The target was arginyl-tRNA synthetase from Bacillota, the enzyme that attaches arginine to its tRNA, though the sequence used may cover just one domain. The site was a largely helical surface mixing hydrophobic side chains with basic and acidic patches.

Target sequence: MDTKRTIAERIQTIVPELDQEQIVNLLEIPKNSDMGDLAFPAFSLARILRKAPQMIAADIAEKLDKTGFEKIEAVGPYINFFLDKKASLLMF

The starting binder, an antibody Fv: VH: DVQLQESGPSLVKPSQTLSLTCSVTGDSITSDSWSWIRKFPGNRLEYMGFVSSLGVTGYNPSLKSRISITRDTSKNQYYLDLNSVTTEDTATYYCANSLLDYWGQGTLVTVSA VL: DIVLTQSPATLSVTPGNSVSLSCRASQSVLDLLHWYQQKSHESPRLLIKYADELNSGIPSRFSGSGSGTDFTLSINSVETEDFGMYFCQQNYGSTITFGGGTKLEIK

Co-folded model of the target and the binder:
């Protein structure tokens, strides 16, 4: 039921170095709805993954299972999640 | 250790495509993300774009209509193509890894008639 | 794009003295600000990452400080091999950008 926990589980599959509670606590609600319903700051992973945040965001956004989301996109160091209201109702 | 080496022509005519190769040794190009940076006369550095470990690209908006970064994992190389060059594209071109802590030695490309 | 403004443009110093170089960001970049040295005919060399973390193999006379919009690179007791260009770089924004550079030269 929890969209944040769904995102955390999917991100952890890609980045097993983080636990799901860390990922949930890092998720933000963007002030601007053009930036999605939820956002994940990839700069939090830069020291762990030894990569630039923009590149981390691009790769994770590419790999993520997008089921239940209208779209998932990287913008700078952020991964932005856009919920699909009808798909979310059916899939979650 | 990781080593990067740029190669390609040193002279390109205006309106043509500037094409460069970066050869990576000491690691697989699928294990990191890779960048192109250029330095203009007068010491101004410009980040051009990247290709990620998964092959996803990101480009500087000032170049977006003209730039393409590709890779060939079987050759462990990645490439820069810059279309429709002008004399303002004269610069030293560098390849580098994702954190910009490993750089090639740079190659000067002059755009001149 | 996030603009990084470095000052001064040129800094003349006698070896043995200490200097500070400034980098100012047009908006907050948190601590995602890095410092490079480039000597003539060489590739850039990473000195400081994440505002204040000394890169492996860099002499301890180099240090960095700051967060948000105001950053400083300090060189304690400048040595002759330290002369050259210094650039700051941010990777917080949508586009990675560099500062205009500070030239460190012998007085």
């Amino acid at each position: 039921m929890d969209t944040k926990r769904t995102i955390a589980e999917r991100i952890q599959t890609i980045v097993p170095e983080l636990d799901q509670e860390q990922i949930v606590n890092l998720l933000e609600i963007p002030k601007n709805s053009d930036m999605g319903d939820l956002a994940f700051p990839a700069f939090s992973l830069a020291r762990i993954l030894r990569k630039a945040p923009q590149m981390i965001a691009a790769d994770i956004a590419e790999k993520l299972d997008k089921t239940g989301f209208e779209k998932i996109e990287a913008v700078g160091p952020y991964i932005n999640f856009f919920l699909d209201k009808k798909a979310s109702l059916l899939m979650f | 250790d990781v080593q990067l080496q740029e190669s390609g022509p040193s002279l390109v005519k205006p309106s043509q495509t500037l094409s460069l190769t970066c050869s990576v040794t000491g690691d697989s190009i699928t294990s990191d993300s890779w960048s192109w940076i250029r330095k203009f006369p007068g010491n101004r550095l410009e980040y051009m774009g990247f290709v990620s470990s998964l092959g996803v690209t990101g480009y500087n908006p000032s170049l977006k209509s003209r730039i393409s970064i590709t890779r060939d994992t079987s050759k462990n190389q990645y490439y820069l193509d810059l279309n429709s060059v002008t004399t303002e594209d004269t610069a030293t071109y560098y390849c580098a890894n994702s954190l910009l802590d490993y750089w090639g030695q740079g190659t000067l490309v002059t755009v001149s008639a | 794009d996030i603009v990084l403004t470095q000052s001064p443009a040129t800094l003349s110093v006698t070896p043995g003295n200490s200097v500070s170089l400034s980098c100012r960001a047009s908006q907050s970049v948190l601590d995602l600000l890095h410092w490079y040295q480039q000597k003539s005919h060489e590739s850039p060399r990473l000195l400081i990452k994440y505002a204040d973390e000394l890169n492996s193999g860099i002499p301890s006379r180099f240090s960095g400080s700051g967060s948000g919009t105001d950053f400083t690179l300090s060189i304690n007791s400048v040595e002759t091999e330290d002369f050259g260009m210094y650039f700051c770089q941010q990777n917080y924004g949508s586009t990675i950008t560099f500062g205009g550079g500070t030239k460190l030269e012998i007085k």

Residues are numbered sequentially along each chain, and those without a heavy-chain or light-chain label belong to the target. All structures and binding changes were computed, and none was checked by experiment. Each trial mutated the best design so far, called the incumbent.

Trial 1 combined heavy-chain Leu99Tyr + light-chain Glu53Ile. The leucine had rested against Arg50 and Lys51, and the glutamate had formed a salt bridge with Arg47. One would expect this variant to bind more weakly than the incumbent. The model could not place it reliably, but removing a charge partner for Arg47 was a plausible cost.

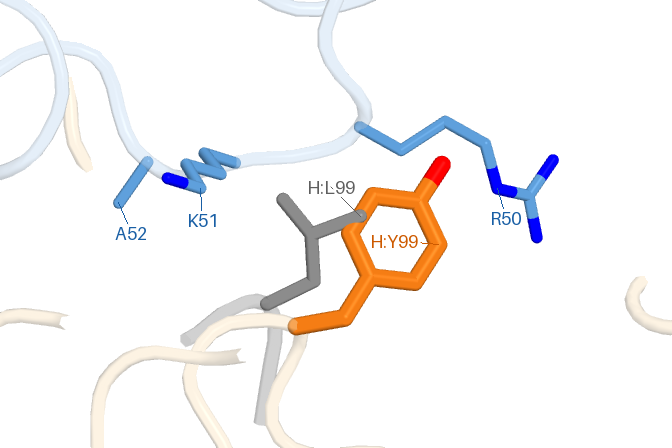
Heavy-chain Leu99Tyr, with the old side chain in gray, the new one in orange, and target Arg50, Lys51 and Ala52 in blue. The close-ups each come from a single predicted structure, whose polar contacts are dashed; some don't hold up in repeat predictions, and the text doesn't count them.

Trial 2 paired heavy-chain Ser53Gly + light-chain Tyr50Arg. The serine had hydrogen-bonded to Asp59, while the tyrosine had touched Ala46 and Arg47. Of the two designs, the better predicted binder was the incumbent. No dependable structure emerged, though glycine lacks serine's hydroxyl and the new arginine may have repelled Arg47.

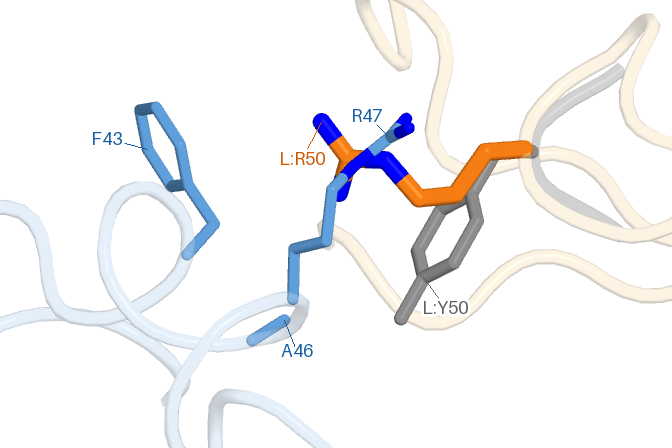
Light-chain Tyr50Arg beside target Phe43, Ala46 and Arg47.

Trial 3, heavy-chain Leu99Lys + light-chain Leu32His, replaced one leucine touching Arg50 and Lys51 and another touching Phe43. According to the model, the pair likely diminished binding. The resulting contacts were uncertain, but lysine would have brought positive charge to an already basic loop.

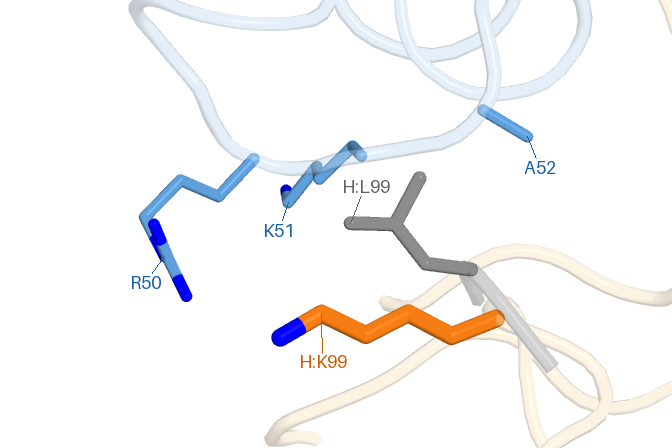
Heavy-chain Leu99Lys near target Arg50, Lys51 and Ala52.

Trial 4 made heavy-chain Ser33Val + light-chain Tyr50Trp, where serine had met Met55 and tyrosine had met Ala46 and Arg47. With these mutations, the modelled complex weakened. Either larger side chain might have caused crowding, although there was no trustworthy structure to show it.

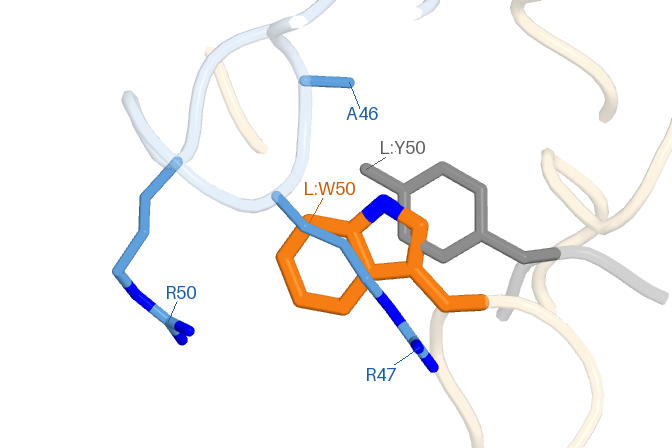
Light-chain Tyr50Trp with target Ala46, Arg47 and Arg50.

Trial 5 introduced light-chain Asp31Tyr + Gly93Val. The aspartate had made a salt bridge with Arg47, and the glycine a backbone hydrogen bond with Gln54. What the pair did, basically, was reduce predicted binding sharply. Its position on the target was unresolved, leaving the lost charge and a strained loop as possible causes.

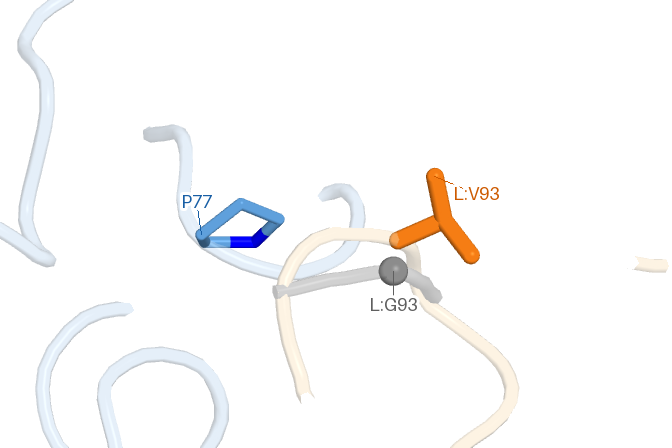
Light-chain Gly93Val near target Pro77.

Trial 6 tried heavy-chain Ser98Gly + light-chain Tyr50Phe. The serine had leaned on Met55, and the tyrosine on Ala46 and Arg47. The computed verdict was improved binding, and this variant became the incumbent. Glycine only grazed Ala52 and Met55, while phenylalanine kept the old contacts, reached Arg50 and gained a backbone hydrogen bond with Arg47. Trimming either side chain may have let the surfaces settle closer.

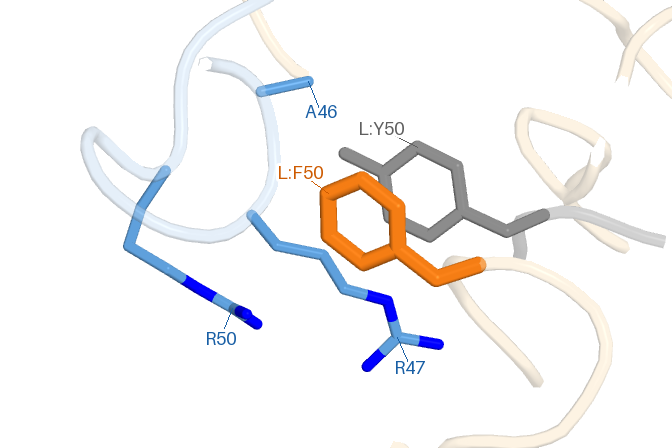
Light-chain Tyr50Phe with target Ala46, Arg47 and Arg50.

Trial 7, light-chain Leu30Met + Leu32Met, changed two leucines that lay against Phe43. One would expect looser binding from this variant than from the incumbent. Light-chain Met30 stayed on Phe43, but light-chain Met32 shifted to Ala46, perhaps leaving the target's ring less well covered.

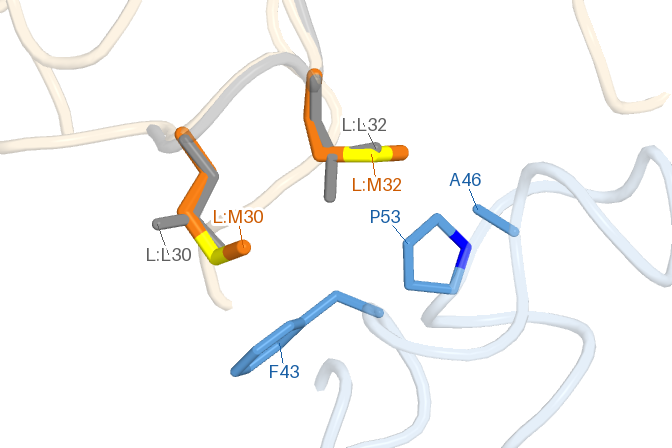
Light-chain Leu30Met + Leu32Met beside target Phe43, Ala46 and Pro53.

Trial 8 brought light-chain Leu32Gly + Asp52Ile. In the incumbent, the leucine touched Phe43 and the aspartate formed a salt bridge with Arg47. Between the two designs, the model preferred the incumbent. Neither replacement held a lasting contact, so lost packing and lost charge pairing probably explained the decline.

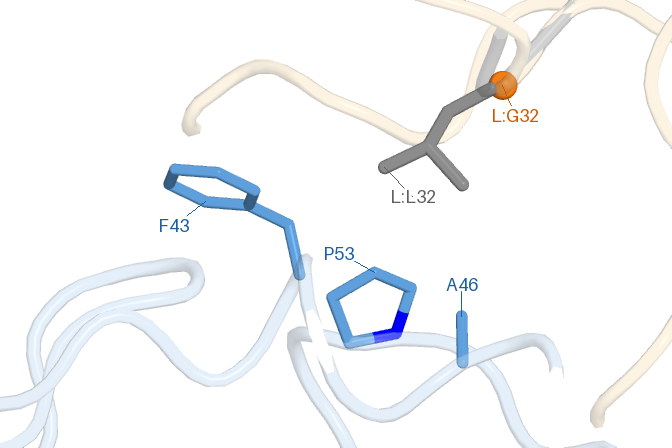
Light-chain Leu32Gly beside target Phe43, Ala46 and Pro53.

Trial 9 joined heavy-chain Val56Phe + light-chain Phe50Val. The valine had sat against Ala58 and Glu62, and the phenylalanine against Ala46, Arg47 and Arg50. Going by the model, the exchange likely diminished binding greatly. No reliable arrangement was found; one spot may have been overfilled and the other underfilled.

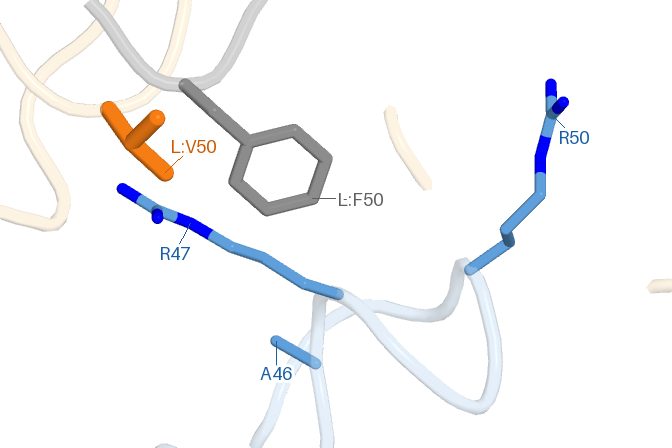
Light-chain Phe50Val with target Ala46, Arg47 and Arg50.

Trial 10 combined heavy-chain Ser35Phe + heavy-chain Gly98Ile + light-chain Asp31Gln. The serine had brushed Met55, the glycine had brushed Ala52 and Met55, and the aspartate had paired with Arg47. Owing to these changes, the predicted complex weakened. Phenylalanine packed against Met55, but isoleucine found no steady partner and glutamine scarcely reached Arg47. The missing salt bridge may have outweighed the added packing.

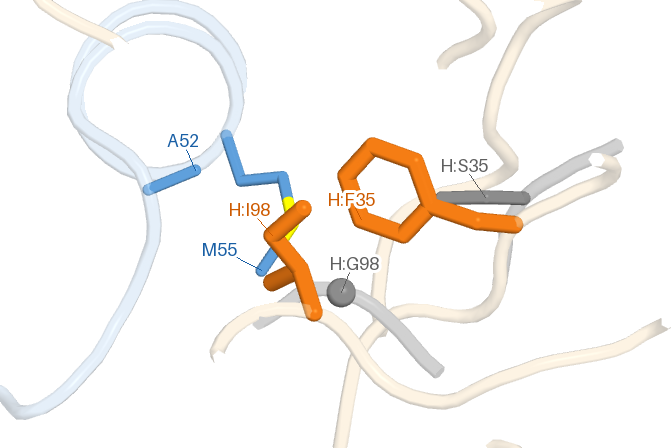
Heavy-chain Ser35Phe + Gly98Ile near target Ala52 and Met55.

Trial 11 made heavy-chain Ser52His + light-chain Asn91Ile + light-chain Gly93Phe. The serine had hydrogen-bonded to Asp59, the asparagine had touched Pro53, and both light-chain residues had made backbone hydrogen bonds with Gln54. In essence, the trio cut predicted binding severely. The geometry was uncertain, but bulkier residues could have disrupted these close polar contacts.

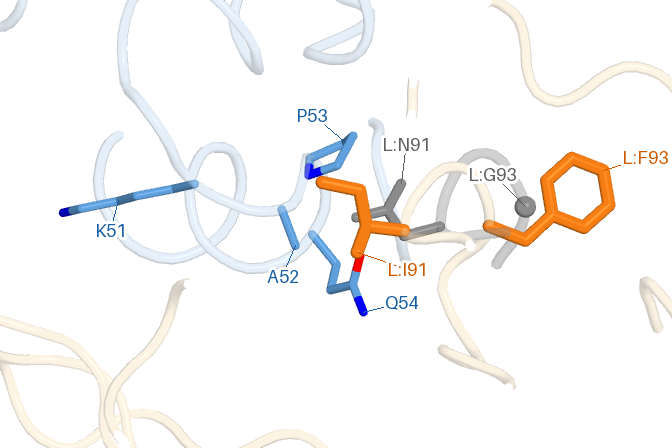
Light-chain Asn91Ile + Gly93Phe with target Lys51, Ala52, Pro53 and Gln54.

Trial 12 paired heavy-chain Gly98Ala + light-chain Tyr92Arg. The glycine had skimmed Ala52 and Met55, and the tyrosine had lain against Phe43. The model's verdict was reduced binding. Alanine now met Met55 and arginine still touched Phe43, so the contacts alone did not explain the result.

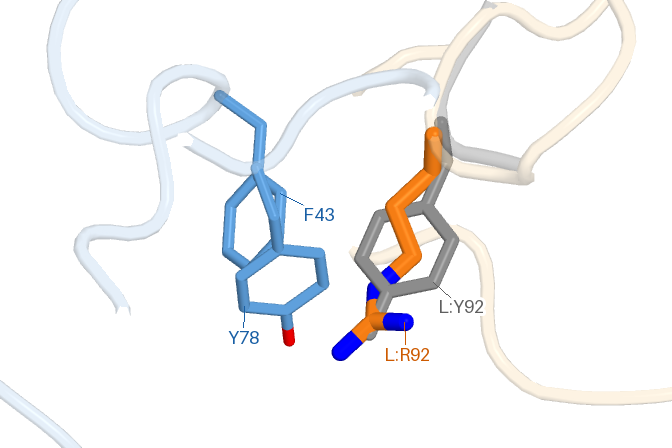
Light-chain Tyr92Arg near target Phe43 and Tyr78.

Trial 13 introduced light-chain Asn91Asp + Ser94Asn. The asparagine had contacted Pro53 and bonded with Gln54, while the serine had just reached Gln54, Gly76 and Pro77. One would expect this variant to bind more tightly than the incumbent, which it replaced. The aspartate nestled against Ala52 and Pro53, and the new asparagine against Gly76. That packing apparently offset losing the backbone hydrogen bonds between light-chain positions 91 and 93 and Gln54, along with the salt bridge from light-chain Asp52 to Arg47.

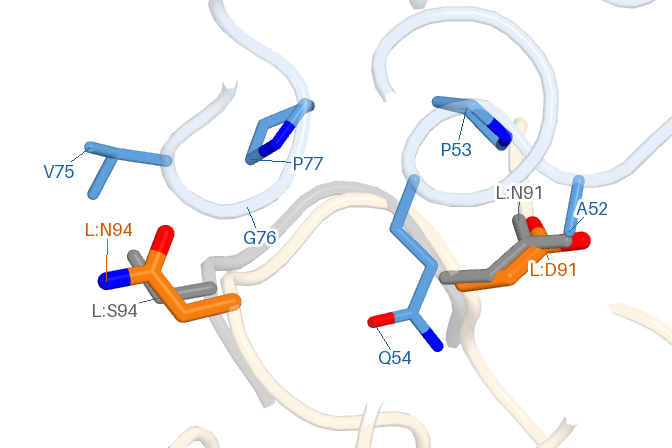
Light-chain Asn91Asp + Ser94Asn among target Ala52, Pro53, Gln54 and Gly76.

Trial 14 tried heavy-chain Leu54Val + light-chain Leu32Phe. The first leucine had touched Asp59, Glu62 and Lys63, and the second Phe43. Of the two designs, the incumbent was the better predicted binder. Valine kept the same partners and phenylalanine added Ala46 and Pro53. However, light-chain Phe50 lost its Arg50 contact and its backbone hydrogen bond with Arg47, which may have cost more.

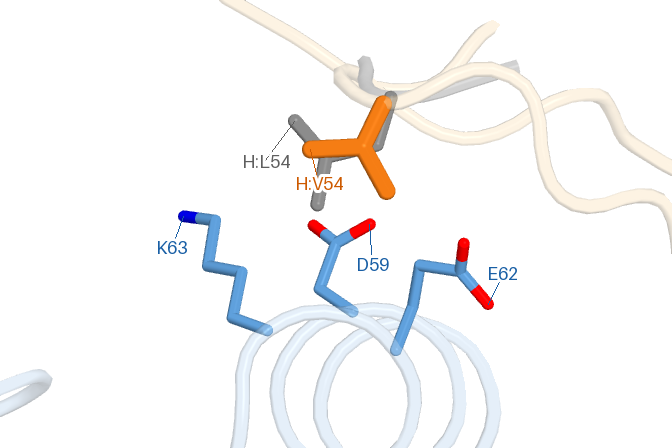
Heavy-chain Leu54Val beside target Asp59, Glu62 and Lys63.

Trial 15 used heavy-chain Leu54Val + heavy-chain Leu99Gly + light-chain Leu32Phe, repeating that pair and also replacing the leucine on Arg50 and Lys51. From what the model said, the trio likely enhanced binding, and it became the incumbent. The valine and phenylalanine packed as in trial 14, while the new glycine hardly touched Arg50 and Lys51. Heavy-chain Gly98 gained a backbone-to-backbone hydrogen bond with Ala52, and heavy-chain Ser53 a backbone hydrogen bond with Asp59. Light-chain Lys49 no longer sat near the like-charged Arg50, although light-chain Leu30 left Phe43 and light-chain Phe50 again lost its bond with Arg47.

Only heavy-chain Leu99Gly separated this variant from the previous one, so it made the difference in this setting. Removing the side chain probably let the binder's loop approach the target backbone.

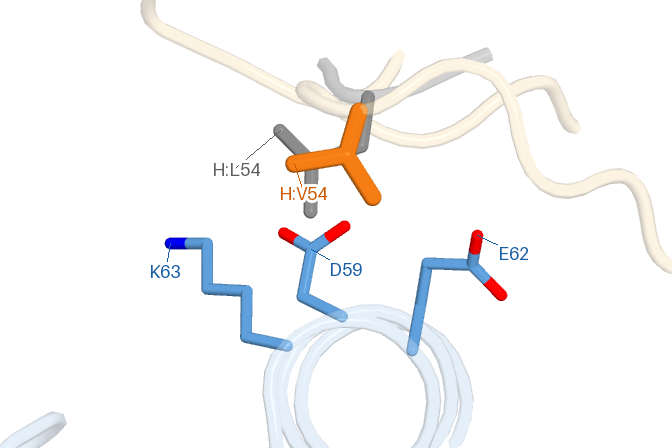
Heavy-chain Leu54Val with target Asp59, Glu62 and Lys63.

Trial 16, light-chain Phe50Asp + Tyr92Met, replaced one ring on Ala46 and Arg47 and another on Phe43. As a result, the modelled complex weakened greatly. Aspartate formed a salt bridge with Arg47 but left Ala46, and methionine stayed on Phe43. Both newly gained heavy-chain backbone bonds disappeared, as did the contact between heavy-chain Val54 and Lys63. The rings may have helped seat the whole binder in a way that a new charge pair could not.

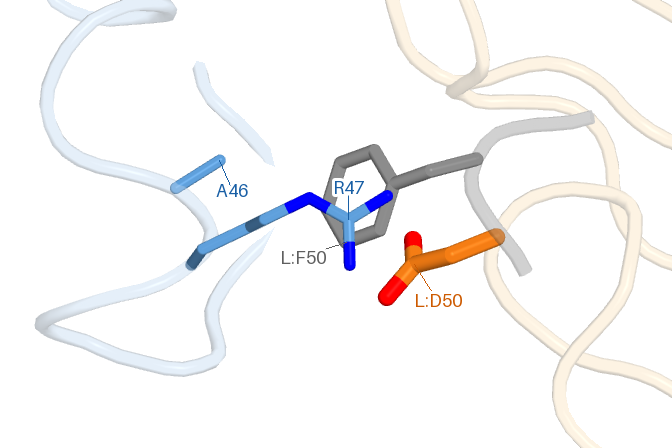
Light-chain Phe50Asp beside target Ala46 and Arg47.

The best design overall came from trial 15 and was predicted to bind far better than the start, with a confidently modelled interface. It carried heavy-chain Leu54Val + Ser98Gly + Leu99Gly and light-chain Leu32Phe + Tyr50Phe + Asn91Asp + Ser94Asn.

Its sequence: VH: DVQLQESGPSLVKPSQTLSLTCSVTGDSITSDSWSWIRKFPGNRLEYMGFVSSVGVTGYNPSLKSRISITRDTSKNQYYLDLNSVTTEDTATYYCANGGLDYWGQGTLVTVSA VL: DIVLTQSPATLSVTPGNSVSLSCRASQSVLDFLHWYQQKSHESPRLLIKFADELNSGIPSRFSGSGSGTDFTLSINSVETEDFGMYFCQQDYGNTITFGGGTKLEIK

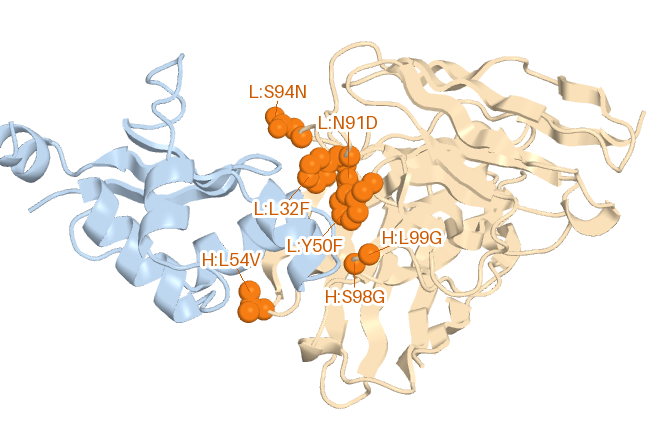
The whole final complex, with the target in pale blue, the binder in pale orange, and side chains that differ from the start as orange spheres.

Because mutations came in groups, most single-position lessons are inferences. The predictions favored aromatic rings over Phe43, Ala46 and Arg47, supplied by light-chain Phe50 and Tyr92, with light-chain Phe32 accepted only alongside heavy-chain Gly99. They also favored keeping the acidic light-chain Asp31 and Glu53 beside Arg47, and placing the compact, polar light-chain Asp91 and Asn94 against Pro53 and Gly76, respectively.

On the heavy-chain side, the model preferred glycines at positions 98 and 99, next to the target loop holding Ala52. The best design retained heavy-chain Ser52 and Ser53 for hydrogen bonds to Asp59, with hydrophobic heavy-chain Phe50, Val54 and Val56 along the same helix. The predictions argued against adding positive charge near Arg47, Arg50 and Lys51, removing the acids around Arg47, adding bulk at heavy-chain 98 and 99 or light-chain 93, and trading the ring at light-chain 50 for a smaller side chain.